# Varying a minibinder against a NUMOD4 motif-containing HNH endonuclease

The target is the NUMOD4 motif-containing HNH endonuclease of Mycobacteroides abscessus.

Target sequence: MIGTNEVWRAVVDYEGWYEVSNQGRVRSVERSIPCVNRWGAYMRRFPSVILAQAVSNQGYLRVNLSIQGMAGRRSVHVLVAQAFIGPRPPGLQVCHNDGDKANNTAGNLRYDTASANVRDCVKHGTQSCARKTECPQGHSYTAENTGLVKTRSGLGRVCRTCRRERARADRRKVNAGGPTAQ

Starting binder: MSEKEKRAKEIIELAERLENDPKATGPKRIQYKNFIKGLKVLLEKKDFKKLDNFIKVLLEFIKRQ

A model of the two together, with the target as the first chain:
């Protein structure tokens, strides 16, 4: 689970620049960068720094990795899984065993299906991924009321009660002769 | 030619091979290009103190890859 000591491994493809820990932290590596200007060549030193993490719209933690003008935003759970579990099997994604998208300790991660990942969120009711136990209209996300839909970003939850009520309302608008309704 | 110049040329050739390795990522290629540029400038100027330091840092970078 949580280890007694923090272990750091290179971020895949960023060896010598960034490391990721088994506790879900990301750091820049202490390094020297060669620079050349019109007077000659010199080294510029950069310290090791723990990177700030931002939350995505889906609740995942991300970091910005940059190398001399080449920048990319990377998901922390993916970096941890790649470093501590290994390459991702085709068709699988990195899942949080406790459903908490902020808990990126290596022991909390596994490769599994998108459906299993969504169920972990709902099953555990964690603040980071199941902050809402109810839809905006107050219907509980029970297994029976939770539909799954395919989005560009993966699988999302839908409230089946809200979907039924919307469909019913749309039928009434069509029957009332409103051509501009959805 | 001094032993330091001979070593610097060998290290530059090594870095050029690593830069051109088809498996090298963009970040690695940029770093190798910067080392090569710096090493060539320092070798031309015969700044062996800085040259030795650049070589040490480059070899440490290579080892981490």
């Amino acid at each position: 689970m949580i280890g007694t000591n923090e272990v750091w491994r290179a971020v895949v493809d960023y060896e010598g620049w960034y490391e990721v820990s088994n506790q879900g932290r990301v750091r820049s590596v202490e390094r020297s960068i060669p620079c050349v200007n019109r007077w000659g060549a010199y080294m510029r030193r950069f310290p090791s720094v723990i990177l700030a993490q931002a939350v995505s719209n889906q609740g995942y933690l991300r970091v910005n990795l940059s190398i001399q003008g080449m920048a990319g935003r990377r998901s922390v759970h993916v970096l941890v899984a790649q470093a501590f579990i290994g390459p991702r099997p085709p068709g699988l994604q990195v899942c949080h065993n406790d459903g908490d998208k902020a808990n990126n300790t290596a022991g909390n991660l596994r490769y599994d299906t998108a459906s299993a990942n969504v169920r972990d969120c709902v099953k555990h009711g964690t603040q980071s991924c199941a902050r809402k136990t109810e839809c905006p209209q107050g219907h509980s996300y029970t297994a029976e009321n939770t539909g799954l839909v395919k989005t560009r970003s993966g699988l999302g939850r839908v409230c089946r009660t809200c979907r039924r009520e919307r469909a019913r309302a749309d039928r009434r608008k069509v029957n009332a002769g409103g051509p501009t309704a959805q | 030619m001094s032993e330091k110049e001979k070593r610097a040329k060998e290290i530059i050739e090594l870095a050029e091979r690593l830069e051109n390795d088809p498996k090298a990522t963009g970040p690695k290629r940029i770093q190798y290009k910067n080392f090569i540029k710096g090493l060539k400038v320092l070798l031309e100027k015969k700044d062996f103190k800085k040259l030795d330091n650049f070589i040490k840092v480059l070899l440490e970078f290579i080892k981490r890859q």

Every structure and outcome here was computed, and none was measured in an experiment.

## 1. R64H

We begin in the binder's third helix with R64H, which was predicted to be tolerated, scoring level with the starting design. Arg64 had rested against the target's Gly16, whereas histidine found no lasting partner. Binder Gln65 also lost its hydrogen bond to the backbone of target Glu15, while binder Pro27 reached target Tyr14, perhaps in compensation. The starting design remained our reference, the best design so far.

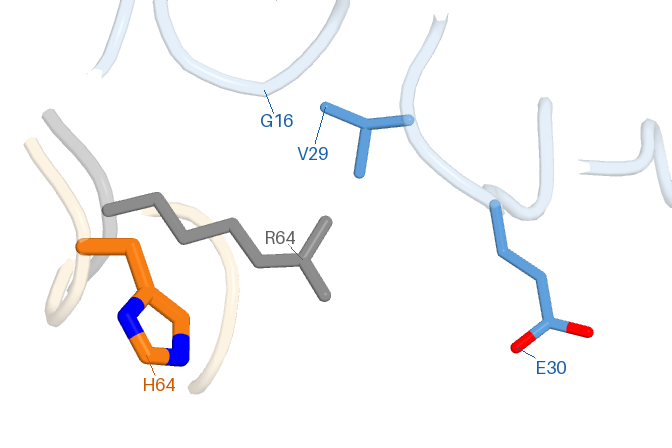
R64H near target Gly16, Val29 and Glu30, with the old side chain in gray, the new one in orange and target residues in blue. The close-ups each come from a single predicted structure, whose polar contacts are dashed; the text goes by what most predictions agree on, which may be fewer bonds.

## 2. Q31Y and F35M

Two mutations in the second helix, Q31Y and F35M, were together favored by the calculation. Gln31 had leaned on target Trp17; tyrosine kept that contact and added Pro34. Methionine met the same target residues as Phe35 had, Pro34 and Met43. An aromatic ring plausibly suits this nonpolar surface better than an amide, but we cannot divide the credit between the mutations. Both entered the reference.

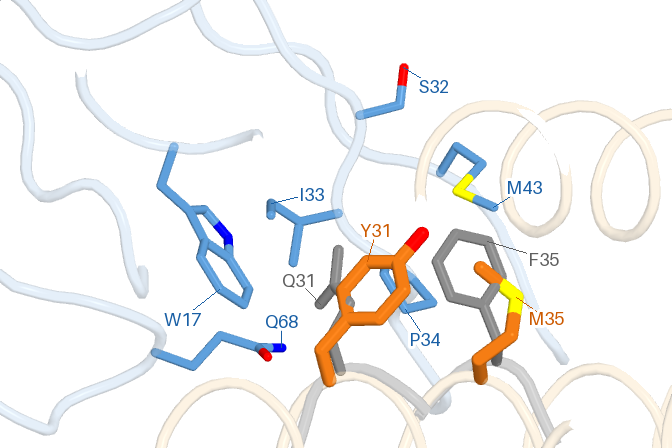
Q31Y and F35M with target Trp17, Ser32, Ile33, Pro34, Met43 and Gln68.

## 3. G38A

G38A, in the same helix, scored about even with the reference and was not kept. Glycine had only grazed target Val36 and Ala41, and alanine brushed those two and Pro34. Binder Asn34 gained a hydrogen bond to target Gln68, amid other small shifts. Apparently there was room for a methyl group, but little for it to grip.

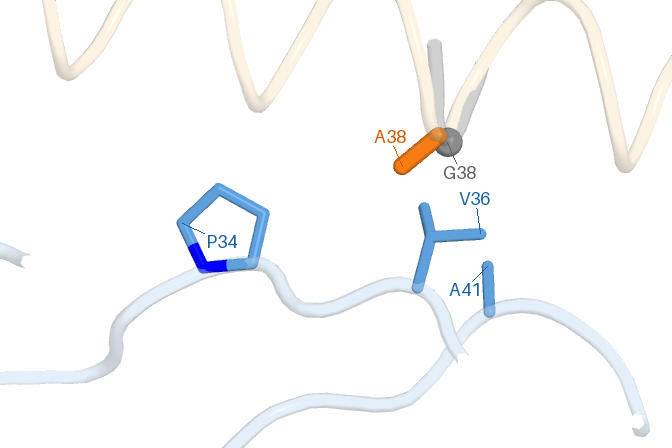
G38A beside target Pro34, Val36 and Ala41.

## 4. F54L

The calculation strongly disfavored F54L, in the third helix. Phe54 had covered target Ala41, Tyr42 and Met43, and with leucine the binder could no longer be placed reliably. Both side chains are hydrophobic, so this stretch of strand probably needed the ring's broad, flat face. Phe54 stayed.

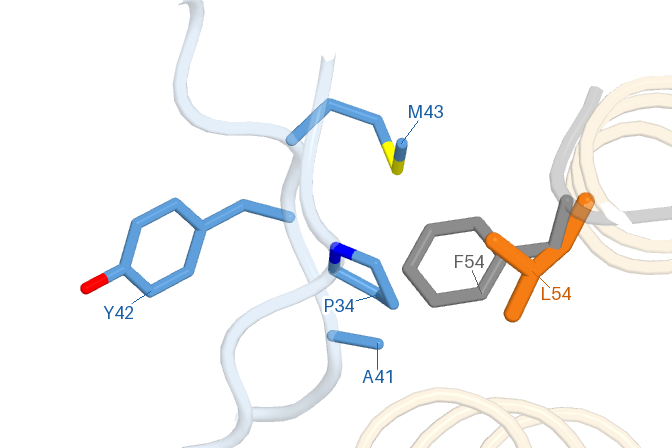
F54L with target Pro34, Ala41, Tyr42 and Met43.

## 5. G26E

G26E, early in the second helix, was predicted to be neutral. Glutamate settled against target Met70, which glycine had only skimmed, but the neighboring binder Pro27 let go of that methionine. One contact seems to have replaced another, and the reference stood.

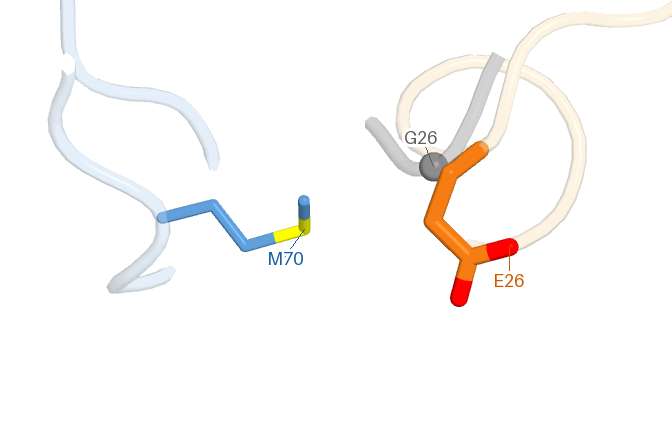
G26E next to target Met70.

## 6. K28E and L42P

Combining K28E and L42P, both in the second helix, was predicted to be severely damaging. Lys28 had formed a salt bridge with target Glu15 and lain against Trp17, while Leu42 had touched target Ala41. The variant yielded no dependable binding arrangement and was dropped. Either mutation could be responsible: glutamate would put like charges together, and proline lacks the backbone NH that a helix needs.

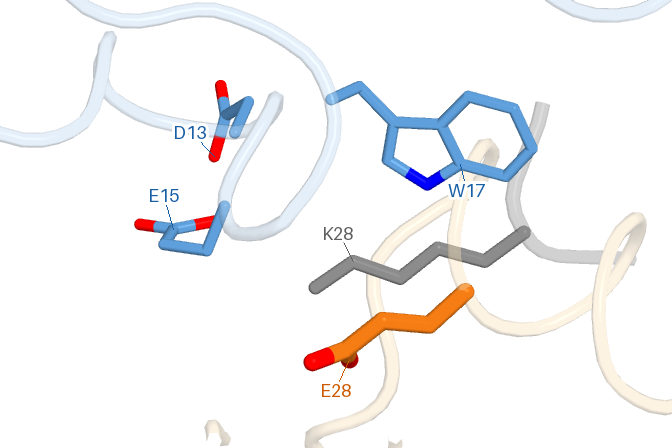
K28E with target Asp13, Glu15 and Trp17.

## 7. F61L

Back in the third helix, F61L scored far above the reference. Leucine touched target Gly16 and Trp17, just as phenylalanine had, so the contact changes lay elsewhere. Binder Tyr31 gained target Ile33 and Ile67, and binder Lys28 gained Asp13, although binder Pro27 and Gln65 stopped leaning on Trp17 and Glu15, respectively. The smaller side chain may have let the second helix seat more closely. This variant became the reference.

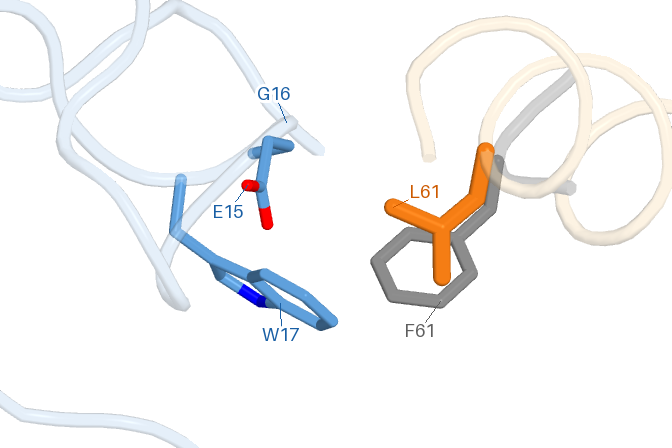
F61L with target Glu15, Gly16 and Trp17.

## 8. Y31L

What about leucine in the second helix? Y31L was heavily disfavored by the calculation and was discarded. Tyrosine had spanned target Trp17, Ile33, Pro34 and Ile67, but leucine held only Trp17 and Pro34. Binder Lys28 also slipped off target Asp13 and Trp17. Leucine was presumably too short to bridge this hydrophobic patch.

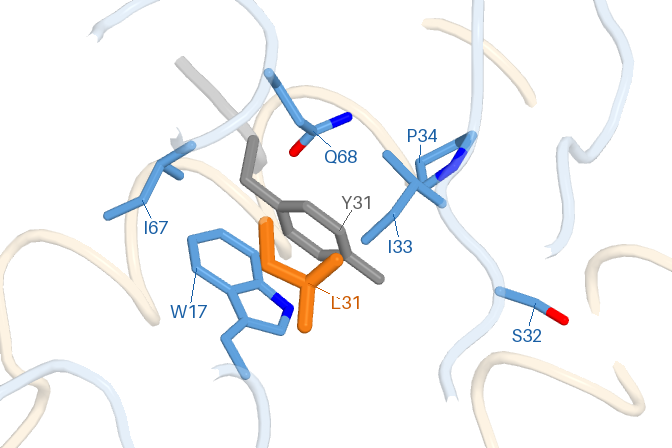
Y31L among target Trp17, Ser32, Ile33, Pro34, Ile67 and Gln68.

## 9. R64Y

R64Y, at the end of the third helix, scored below the reference. Tyrosine kept arginine's contact with target Gly16 and even added Glu15, so the contacts do not explain the decline. Losing a positive charge near an acidic loop might have mattered. Arg64 was retained.

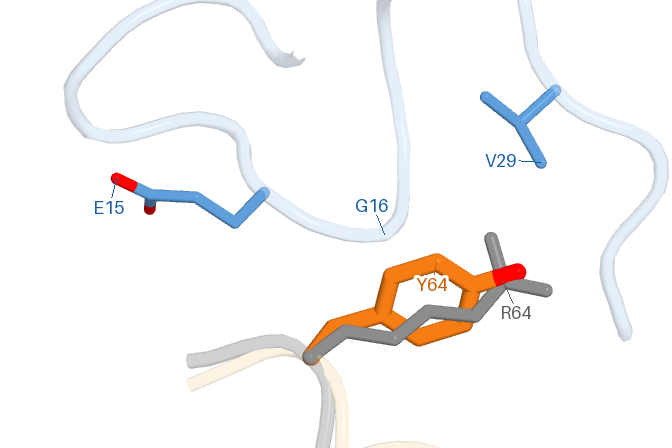
R64Y near target Glu15, Gly16 and Val29.

## 10. Q65M

At the binder's C-terminus, Q65M was predicted to be damaging. Gln65 had made a hydrogen bond to the backbone of target Glu15, which methionine scarcely reached. A thioether cannot donate a hydrogen bond as an amide can, which likely explains the cost. We kept glutamine.

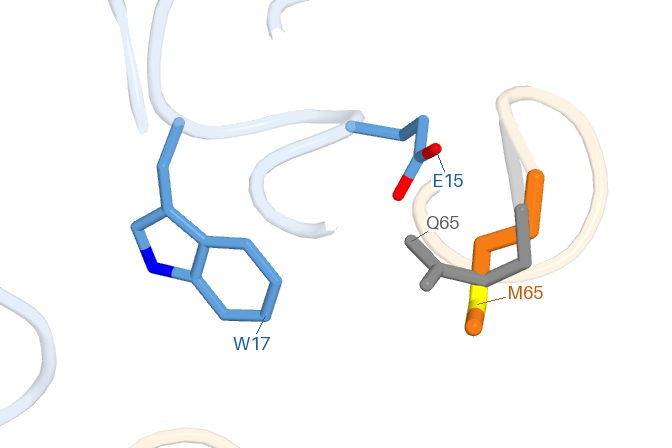
Q65M with target Glu15 and Trp17.

## 11. Y31W and L61F

The variant pairing Y31W with L61F scored far below the reference and was set aside. Tryptophan kept target Trp17 and Pro34 and formed a hydrogen bond to the Ser32 backbone, but gave up Ile33 and Ile67. Phenylalanine held target Trp17 and lost Gly16. Two enlarged side chains may have crowded that tryptophan, and reversing the earlier F61L probably contributed.

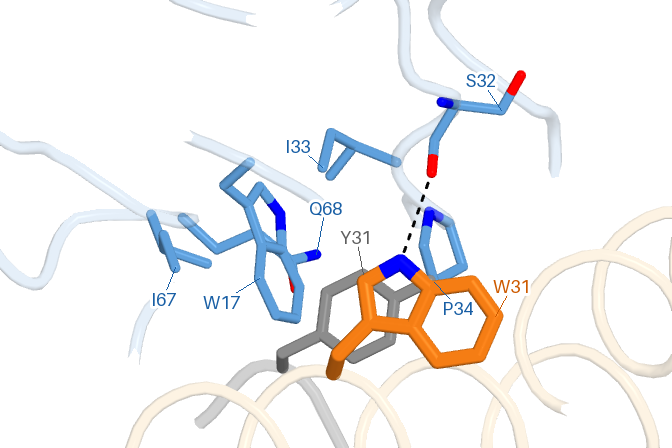
Y31W with target Trp17, Ser32, Ile33, Pro34, Ile67 and Gln68.

## 12. Y31W

On its own, Y31W was disfavored by the calculation, though less sharply than the pair. Tryptophan again bonded to the backbone of target Ser32, and this time kept Ile67 along with Trp17 and Pro34. Yet it missed Ile33, and target Pro34 exchanged binder Phe54 for binder Asn34. The larger ring seemed to disturb the fit, so Tyr31 stayed.

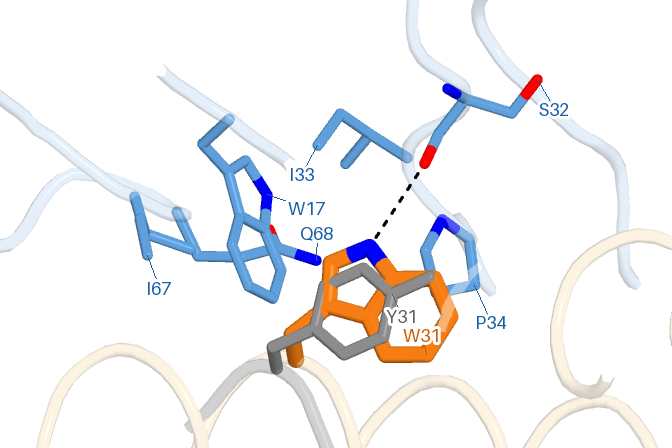
Y31W amid target Trp17, Ser32, Ile33, Pro34, Ile67 and Gln68.

## 13. M35I

One helical turn along, M35I scored below the reference and was not adopted. Methionine had reached target Pro34 and Met43, but isoleucine reached only Pro34. Binder Lys50 also lost its hydrogen bond to the backbone of target Ala41. Since phenylalanine had touched Met43 too, the shorter, branched isoleucine probably lacked the reach.

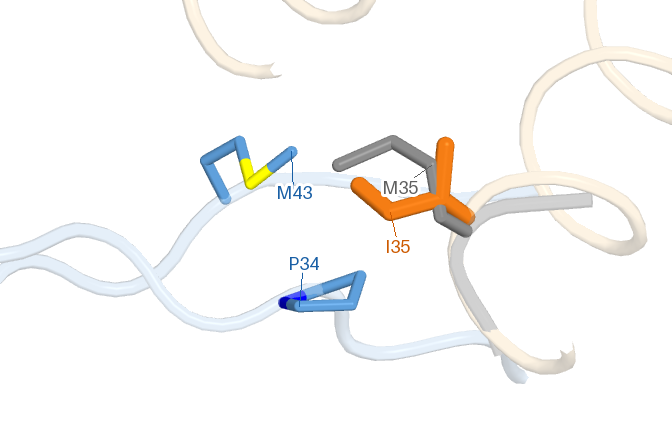
M35I beside target Pro34 and Met43.

## 14. K28E and R64K

Together, K28E and R64K were predicted to be highly damaging. Glu28 still touched target Trp17, but lost lysine's salt bridge with Glu15 and its contact with Asp13. Lys64 did not hold target Gly16 as arginine had, and binder Tyr31, Val57 and Leu61 also shed contacts. Repulsion from the acidic loop is a plausible cause, although neither mutation was tried alone. The reference was unchanged.

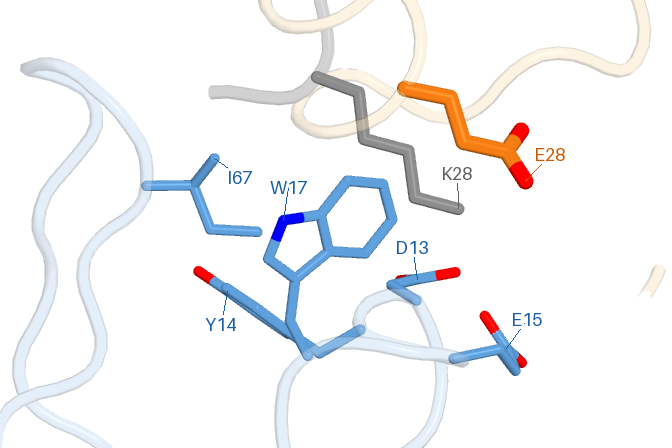
K28E with target Asp13, Tyr14, Glu15, Trp17 and Ile67.

## 15. R64P

The calculation disfavored R64P, and it was left out. Proline lost arginine's contact with target Gly16, and binder Gln65 lost its hydrogen bond to the Glu15 backbone. Histidine had shed both without penalty in the starting design, so these losses may not be the whole explanation. Proline might also have distorted the end of the helix.

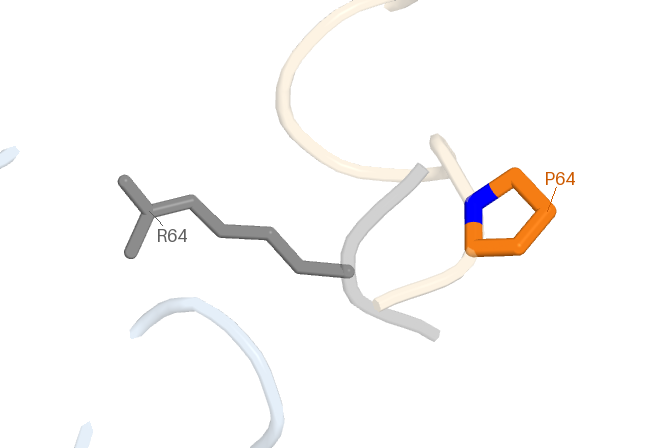
R64P, with the old binder laid onto the new pose and no target residue close enough to be drawn.

## 16. N53M

N53M, in the third helix, was predicted to be tolerated, with no clear gain. Methionine lay against target Met43, which asparagine had hardly reached. Binder Met35, Phe54 and Val57 already touched that residue, so another neighbor may have added little. The reference remained as it was.

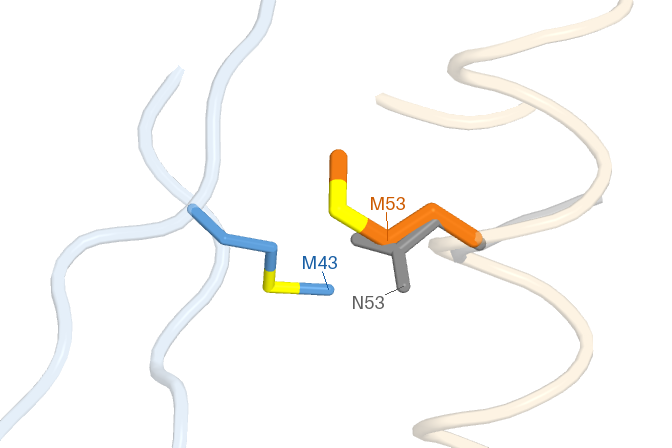
N53M next to target Met43.

## What the predictions favor

The best design carried Q31Y, F35M and F61L. It scored far above the starting binder, and its interface was predicted with confidence.

Final binder: MSEKEKRAKEIIELAERLENDPKATGPKRIYYKNMIKGLKVLLEKKDFKKLDNFIKVLLELIKRQ

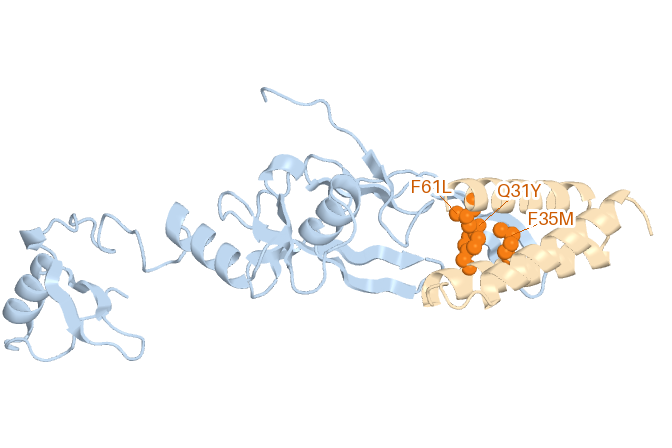
The whole final complex, with the target in pale blue, the binder in pale orange and side chains that differ from the start as orange spheres.

For this target, the predictions favor a hydrophobic center with carefully sized side chains. On the binder, that means tyrosine at position 31, spanning target Trp17, Ile33, Pro34 and Ile67, and phenylalanine at 54, covering Pro34 and Ala41 through Met43. Position 35 suits a side chain long enough to reach target Met43, such as methionine, while 61 prefers leucine to phenylalanine against target Gly16 and Trp17.

Along the target's acidic loop, they favor keeping binder Gln65 for its hydrogen bond and Arg64 over tyrosine or proline. Binder Lys28 also looks worth keeping opposite target Glu15, though it was only changed alongside other mutations.

The calculations argue against leucine at binder positions 31 or 54, tryptophan at 31, isoleucine at 35 and methionine at 65, and they suggest caution with proline in the helices or negative charge facing that loop. The larger side chains tried at 26, 38 and 53 brought no predicted benefit.